Client: The target is a bacterial molybdopterin synthase sulfur carrier subunit: MKLRILFFASLRDASGVGEKQMDVEPGQSVADLWQGVSAGFEQLPAKVLCAVNQEYVDNDYLLQEGDIEVAFFPPVTGG

The starting antibody Fv is: VH: QVQLVQSGAEVKKPGASVKVSCKAFGYDFTDRYMHWVRQAPGQGLEWVGWIFPLVGVTNYAQKFQGRVTMTRDTSISTAYMELSRLRSDDTAVYYCARGGKLTNRVSIWGQGTMVTVSS VL: DIQMTQSPSSVSASVGDRVTIACRASESIDKGVNWYQQRPGKAPQLLIYAASNLQSGVPSRFSGSGSGTDFTLTINSLQPEDFATYYCQQVYTTPYTFGGGTKLEIK

This is the structural model for those sequences.
Amino acid sequence: MKLRILFFASLRDASGVGEKQMDVEPGQSVADLWQGVSAGFEQLPAKVLCAVNQEYVDNDYLLQEGDIEVAFFPPVTGG
Amino acid sequence: QVQLVQSGAEVKKPGASVKVSCKAFGYDFTDRYMHWVRQAPGQGLEWVGWIFPLVGVTNYAQKFQGRVTMTRDTSISTAYMELSRLRSDDTAVYYCARGGKLTNRVSIWGQGTMVTVSS
Amino acid sequence: DIQMTQSPSSVSASVGDRVTIACRASESIDKGVNWYQQRPGKAPQLLIYAASNLQSGVPSRFSGSGSGTDFTLTINSLQPEDFATYYCQQVYTTPYTFGGGTKLEIK
């Protein structure tokens, strides 16, 4: 399936990438997806926050048919 | 029930700022994007931007970049849109609308807030 | 930005008629189209999402179709309460632009 992958805030700044499109197999977790797309950028964090189709998901969420957009955000730091 | 309730109408002079609020009920406010859309009298709909309340990240239409600021207060489940350096063509009804799962579905709208900018 | 060209800008029809409203995107947006109804003085209401999916609570006389650049909203057996303005919106990439609207008037 084709996904639009979006990088926001410090993730966008550190990667130089705001958006990319990828073919992704259903059943892959969002954590695995992040690991794949971040592998070339040592300055990116190992864990991030994720929204699928504009809704928050946990990192172990499994991508499924009908998912079209995955957005990654930097982790919320304690205040 | 899921509901979005907006602040009341505003009358402003050119050069001023306005801040519209949108309080969410009946769902976890932080889990979904909040969109802002405006409509000038007798005109069509225009997308202004969105905020993701969990993290406070925003995305604005380029024509509003530099004049619009979207924020939220998660403790009271409320989103805000502030528009600065107002001019007469900013006169519009401003709506908040909740983003949704399937294909950015925007299914819940606030009642709208009329902002009138007049000299 | 993706332009959404909506036609016609207005239409006059009788109760019981079939009405079709078209929306064309300036580039491919897959099925990233929503359709809205707006009655005078009211907020817009979602009718169709992802080009063809009927929103919960919307009468079955409404349907949507299309993919890529060409999309349609169809109202079968027009009712008096369908007097409203209809908007398409692309939700594929920001800014999420709307079509210019179609005002539907009942004869």

Where do they meet?

Consultant: Heavy Y33, W50 and F52 cover a hydrophobic patch formed by target F8, A51 and F73. Heavy residues 31 to 33 and H35 hold the target loop Q54, E55 and Y56, while the light chain reaches target R4 and Q54. Numbering runs sequentially along each chain. All structures and binding effects are computed, not measured, and may be mistaken.

Client: Light Y92, in CDR-L3, rests against target R4 and hydrogen-bonds to it through the backbone. What does Y92->F do?

Consultant: Predicted binding is essentially unchanged, and the baseline stays. Phenylalanine keeps the backbone bond without the packing, so the hydroxyl seems to matter little.

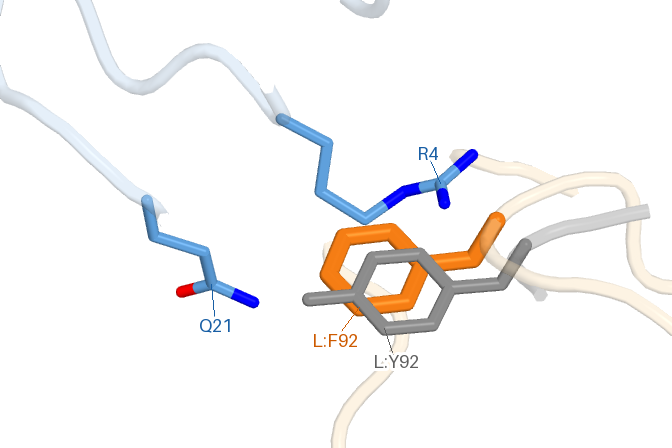
Light Y92->F beside target R4 and Q21, with the old side chain gray, the new one orange and target residues blue. Dashes in these pictures mark polar contacts in a single prediction; the description keeps to bonds found in a majority of the models.

Client: Heavy H35, in CDR-H1, hydrogen-bonds to target Q54. What about H35->L?

Consultant: Computed binding goes down. No reliable pose emerges, but leucine's side chain cannot hydrogen-bond, which suggests that target Q54 needs a polar partner here.

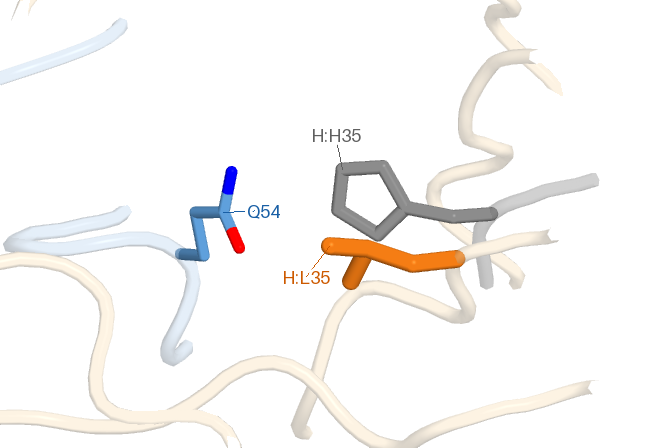
Heavy H35->L beside target Q54.

Client: Heavy D31 pairs its backbone with that of target Y56, and heavy L102, in CDR-H3, grazes target N53. How do D31->H and L102->G fare together?

Consultant: The modelled interface improves, making this the baseline. Histidine keeps the backbone bond and adds packing against target Y56, while glycine still only grazes target N53. The added packing or a freer loop could be responsible.

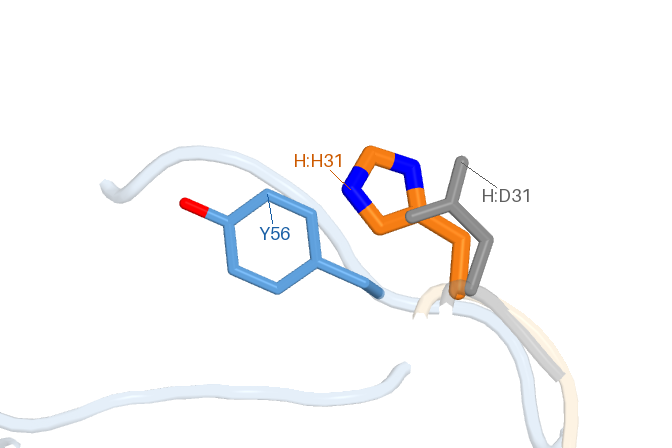
Heavy D31->H beside target Y56.

Client: Heavy Y33 lies against target A51, Q54 and F73, with a backbone bond to that glutamine. What happens with Y33->N?

Consultant: Predicted binding is greatly reduced, and the antibody cannot be placed with confidence. Asparagine is probably too small and polar to cover the patch.

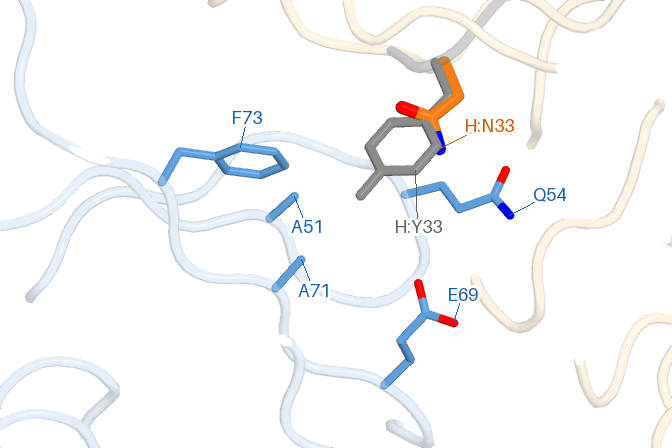
Heavy Y33->N laid onto the earlier pose, near target A51, Q54 and F73.

Client: In this baseline, heavy T103 only brushes target N53, G66 and I68. And T103->Y?

Consultant: Computed binding goes up, and the replacement is kept. Tyrosine lies against target G66 and I68 and forms a backbone bond with the glycine, while heavy N104 gains contact with target I68 and E69. The larger side chain plausibly reaches surface that threonine leaves uncovered.

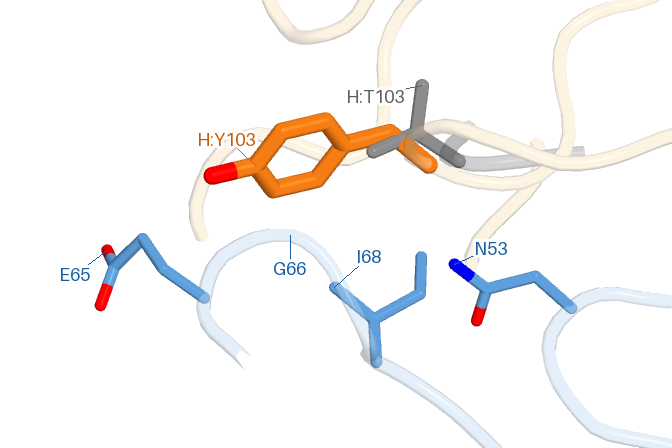
Heavy T103->Y beside target N53, G66 and I68.

Client: Heavy G99, also in CDR-H3, hardly reaches target Q54. What comes of G99->I?

Consultant: This design is predicted to bind better and becomes the baseline. Isoleucine presses against target Q54, and light Y96 regains its starting hydrogen bond to that residue. Heavy Y103 loses its backbone bond, and heavy K101 and N104 lose packing against target E55 and I68, respectively. Enclosing the glutamine apparently outweighs those losses.

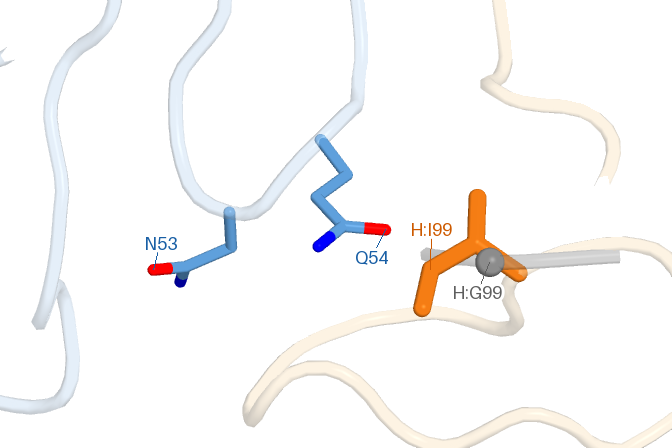
Heavy G99->I beside target N53 and Q54.

Client: Heavy H31 has its backbone bond and packing with target Y56, and heavy Y103 now rests on target G66. What about H31->N with Y103->Q?

Consultant: Predicted binding is improved, and both are carried forward. Those contacts persist, while target E55 gains a salt bridge from heavy R98 and a hydrogen bond from heavy N104. The benefit may come indirectly from better partners for that acid, though neither replacement can be credited alone.

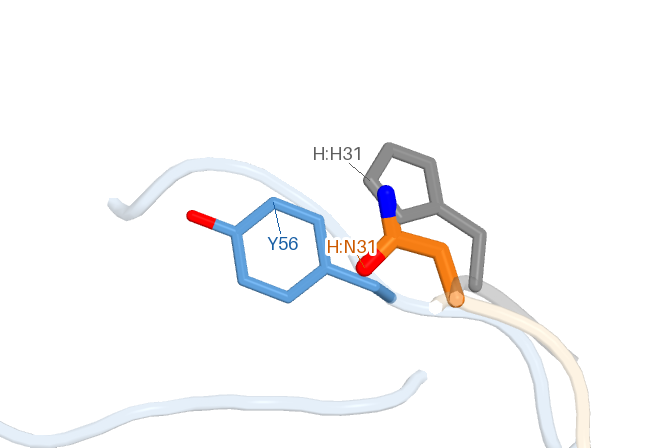
Heavy H31->N beside target Y56.

Client: Heavy L54, in CDR-H2, contacts target L49 and Y56, and heavy G102 skims target N53, G66 and I68. How does L54->I with G102->Y do?

Consultant: The modelled interface deteriorates sharply. Isoleucine keeps target Y56 but loses L49. Tyrosine reaches target I68, yet heavy K101 loses its packing against target I68 and E69, and the heavy R98 salt bridge disappears. Bulk at heavy 102 may disturb its neighbours, though the isoleucine could share the blame.

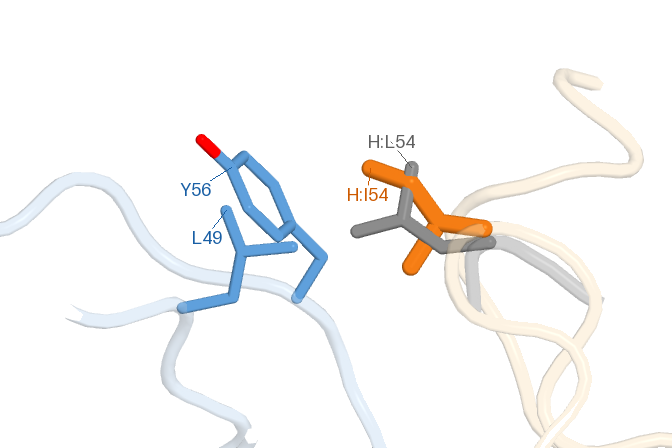
Heavy L54->I beside target L49 and Y56.

Client: Suppose heavy G102->L accompanies light Y92->F, changing that skimming glycine and the tyrosine against target R4?

Consultant: Computed binding goes down steeply. Phenylalanine keeps the bond and packing with target R4, and leucine merely brushes target N53. Target E55 loses heavy R98 and N104, pairing with heavy R105 instead. Since the light replacement alone is neutral in the starting design, leucine is the likelier cause.

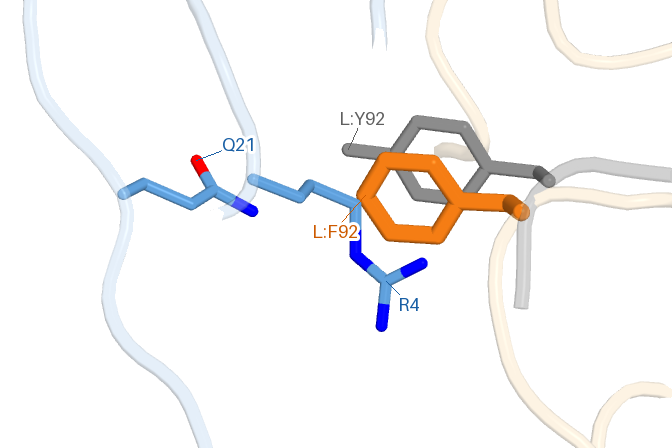
Light Y92->F beside target R4 and Q21.

Client: What does heavy Y33->E do, where the ring covers target A51, Q54 and F73?

Consultant: That design is predicted to bind far worse, with no dependable pose. Glutamate would put a charge against a largely hydrophobic surface, which is probably costly.

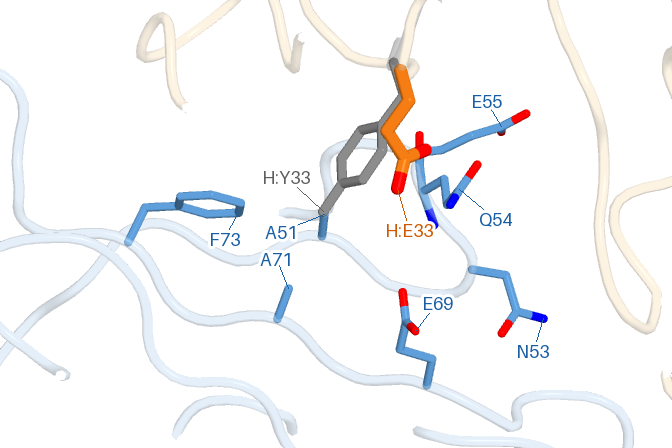
Heavy Y33->E laid onto the earlier pose, near target A51, Q54, E69 and F73.

Client: Heavy F52, in CDR-H2, sits against target A51, Y56 and F73. How about F52->W?

Consultant: Predicted binding is much reduced. Tryptophan touches the same residues, so the contacts do not explain the loss. Its larger ring may simply fit less well.

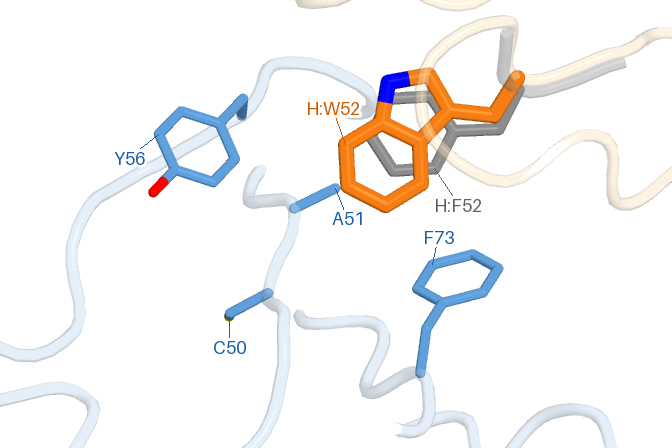
Heavy F52->W beside target A51, Y56 and F73.

Client: Heavy N31 bonds to and leans on target Y56, while heavy V57 touches target F8 and F73. What follows from N31->F with V57->F?

Consultant: The modelled interface deteriorates. Heavy F31 keeps the same contacts, and heavy F57 adds target A9 and P74. Wider contact brings no net benefit here, and it is unclear which ring carries the cost.

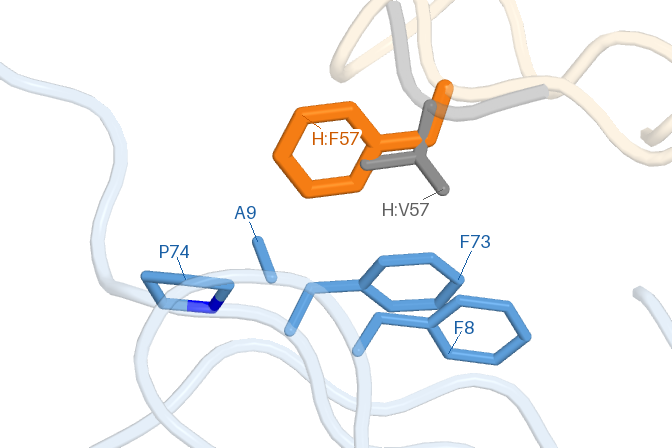
Heavy V57->F beside target F8, A9, F73 and P74.

Client: Heavy Y33 covers target A51, Q54 and F73, and heavy V57 meets target F8 and F73. What about Y33->K with V57->M?

Consultant: Computed binding goes far down, and the pose changes. Lysine now contacts target V57 and makes hydrogen bonds with target Y56 and D58, while methionine lies on target Y56. Losing the ring probably unseats the antibody, although methionine's part is not isolated.

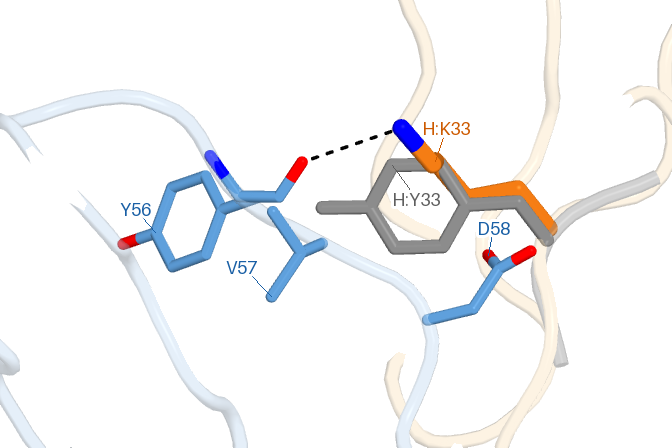
Heavy Y33->K near target Y56, V57 and D58, with the old binder laid onto the new pose.

Client: Heavy G102 makes only glancing contact with target N53, G66 and I68. What does G102->I do alone?

Consultant: Predicted binding is strongly reduced. Isoleucine just grazes target N53 and G66, heavy R98 and N104 lose their bonds to target E55, and heavy K101 loses packing against target E69. Glycine probably permits a loop shape that positions these neighbours.

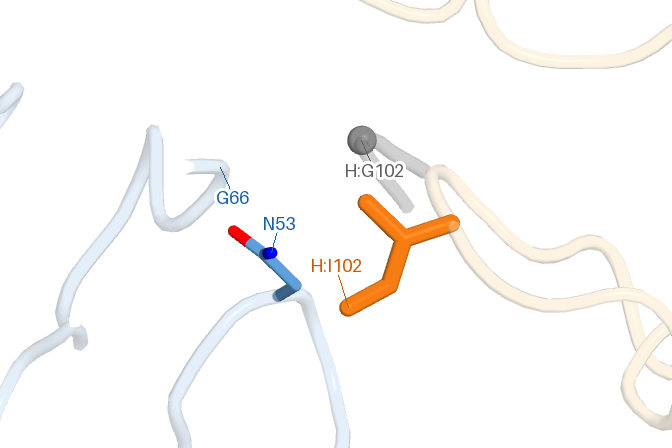
Heavy G102->I near target N53 and G66, with the old binder laid onto the new pose.

Client: With heavy Y33 on target A51, Q54 and F73, and light Y92 on target R4, how do heavy Y33->F and light Y92->A fare?

Consultant: The design is predicted to bind worse. Phenylalanine preserves the tyrosine's contacts, whereas alanine loses the backbone bond and scarcely reaches target R4 and E69. The missing light-chain ring is a plausible cause, but the heavy-chain hydroxyl may matter too.

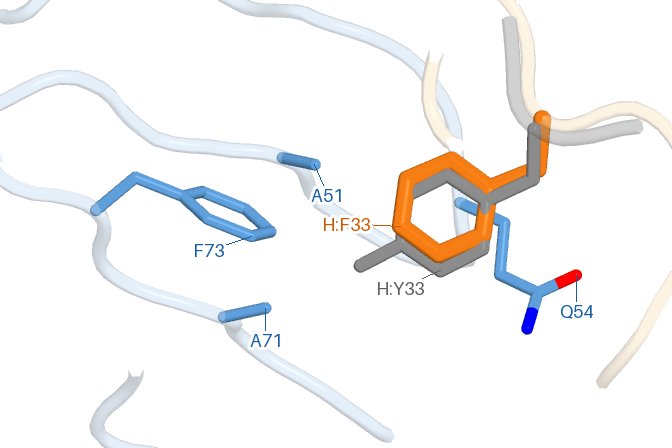
Heavy Y33->F beside target A51, Q54, A71 and F73.

Client: Which design comes out best overall?

Consultant: The baseline carrying heavy D31->N, G99->I, L102->G and T103->Q. It is predicted to bind far better than the start, with a confidently modelled interface.

Its sequence is: VH: QVQLVQSGAEVKKPGASVKVSCKAFGYDFTNRYMHWVRQAPGQGLEWVGWIFPLVGVTNYAQKFQGRVTMTRDTSISTAYMELSRLRSDDTAVYYCARIGKGQNRVSIWGQGTMVTVSS VL: DIQMTQSPSSVSASVGDRVTIACRASESIDKGVNWYQQRPGKAPQLLIYAASNLQSGVPSRFSGSGSGTDFTLTINSLQPEDFATYYCQQVYTTPYTFGGGTKLEIK

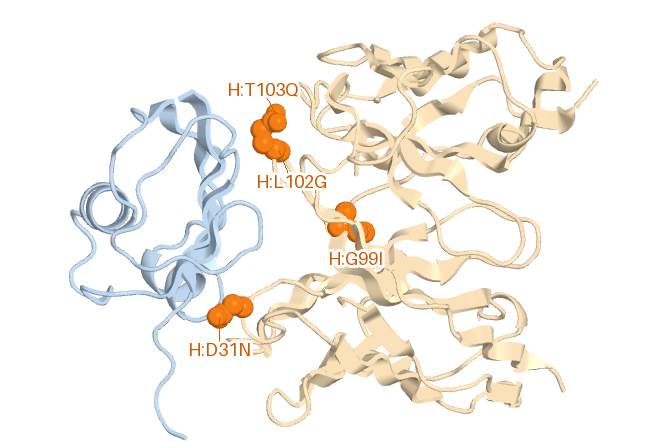
The whole final complex, with the target pale blue, the binder pale orange and side chains that differ from the start as orange spheres.

Client: So what does this target want from a binder?

Consultant: The predictions favor aromatic cover for target A51 and F73, from tyrosine at heavy 33 and phenylalanine at heavy 52. They also favor polar partners for the adjacent loop: heavy H35 and light Y96 for target Q54, heavy R32, R98 and N104 for target E55, and the backbone of heavy N31 for target Y56. In CDR-H3, the preferred combination is heavy I99, G102 and Q103, with heavy K101 pairing with target E69. Either tyrosine or phenylalanine at light 92 appears to suit target R4.

They argue against polar or charged substitutes for the ring at heavy 33, leucine at heavy 35, tryptophan at heavy 52, phenylalanines at heavy 31 and 57 together, and bulk at heavy 102, where a residue with almost no target contact still strongly affects predicted binding.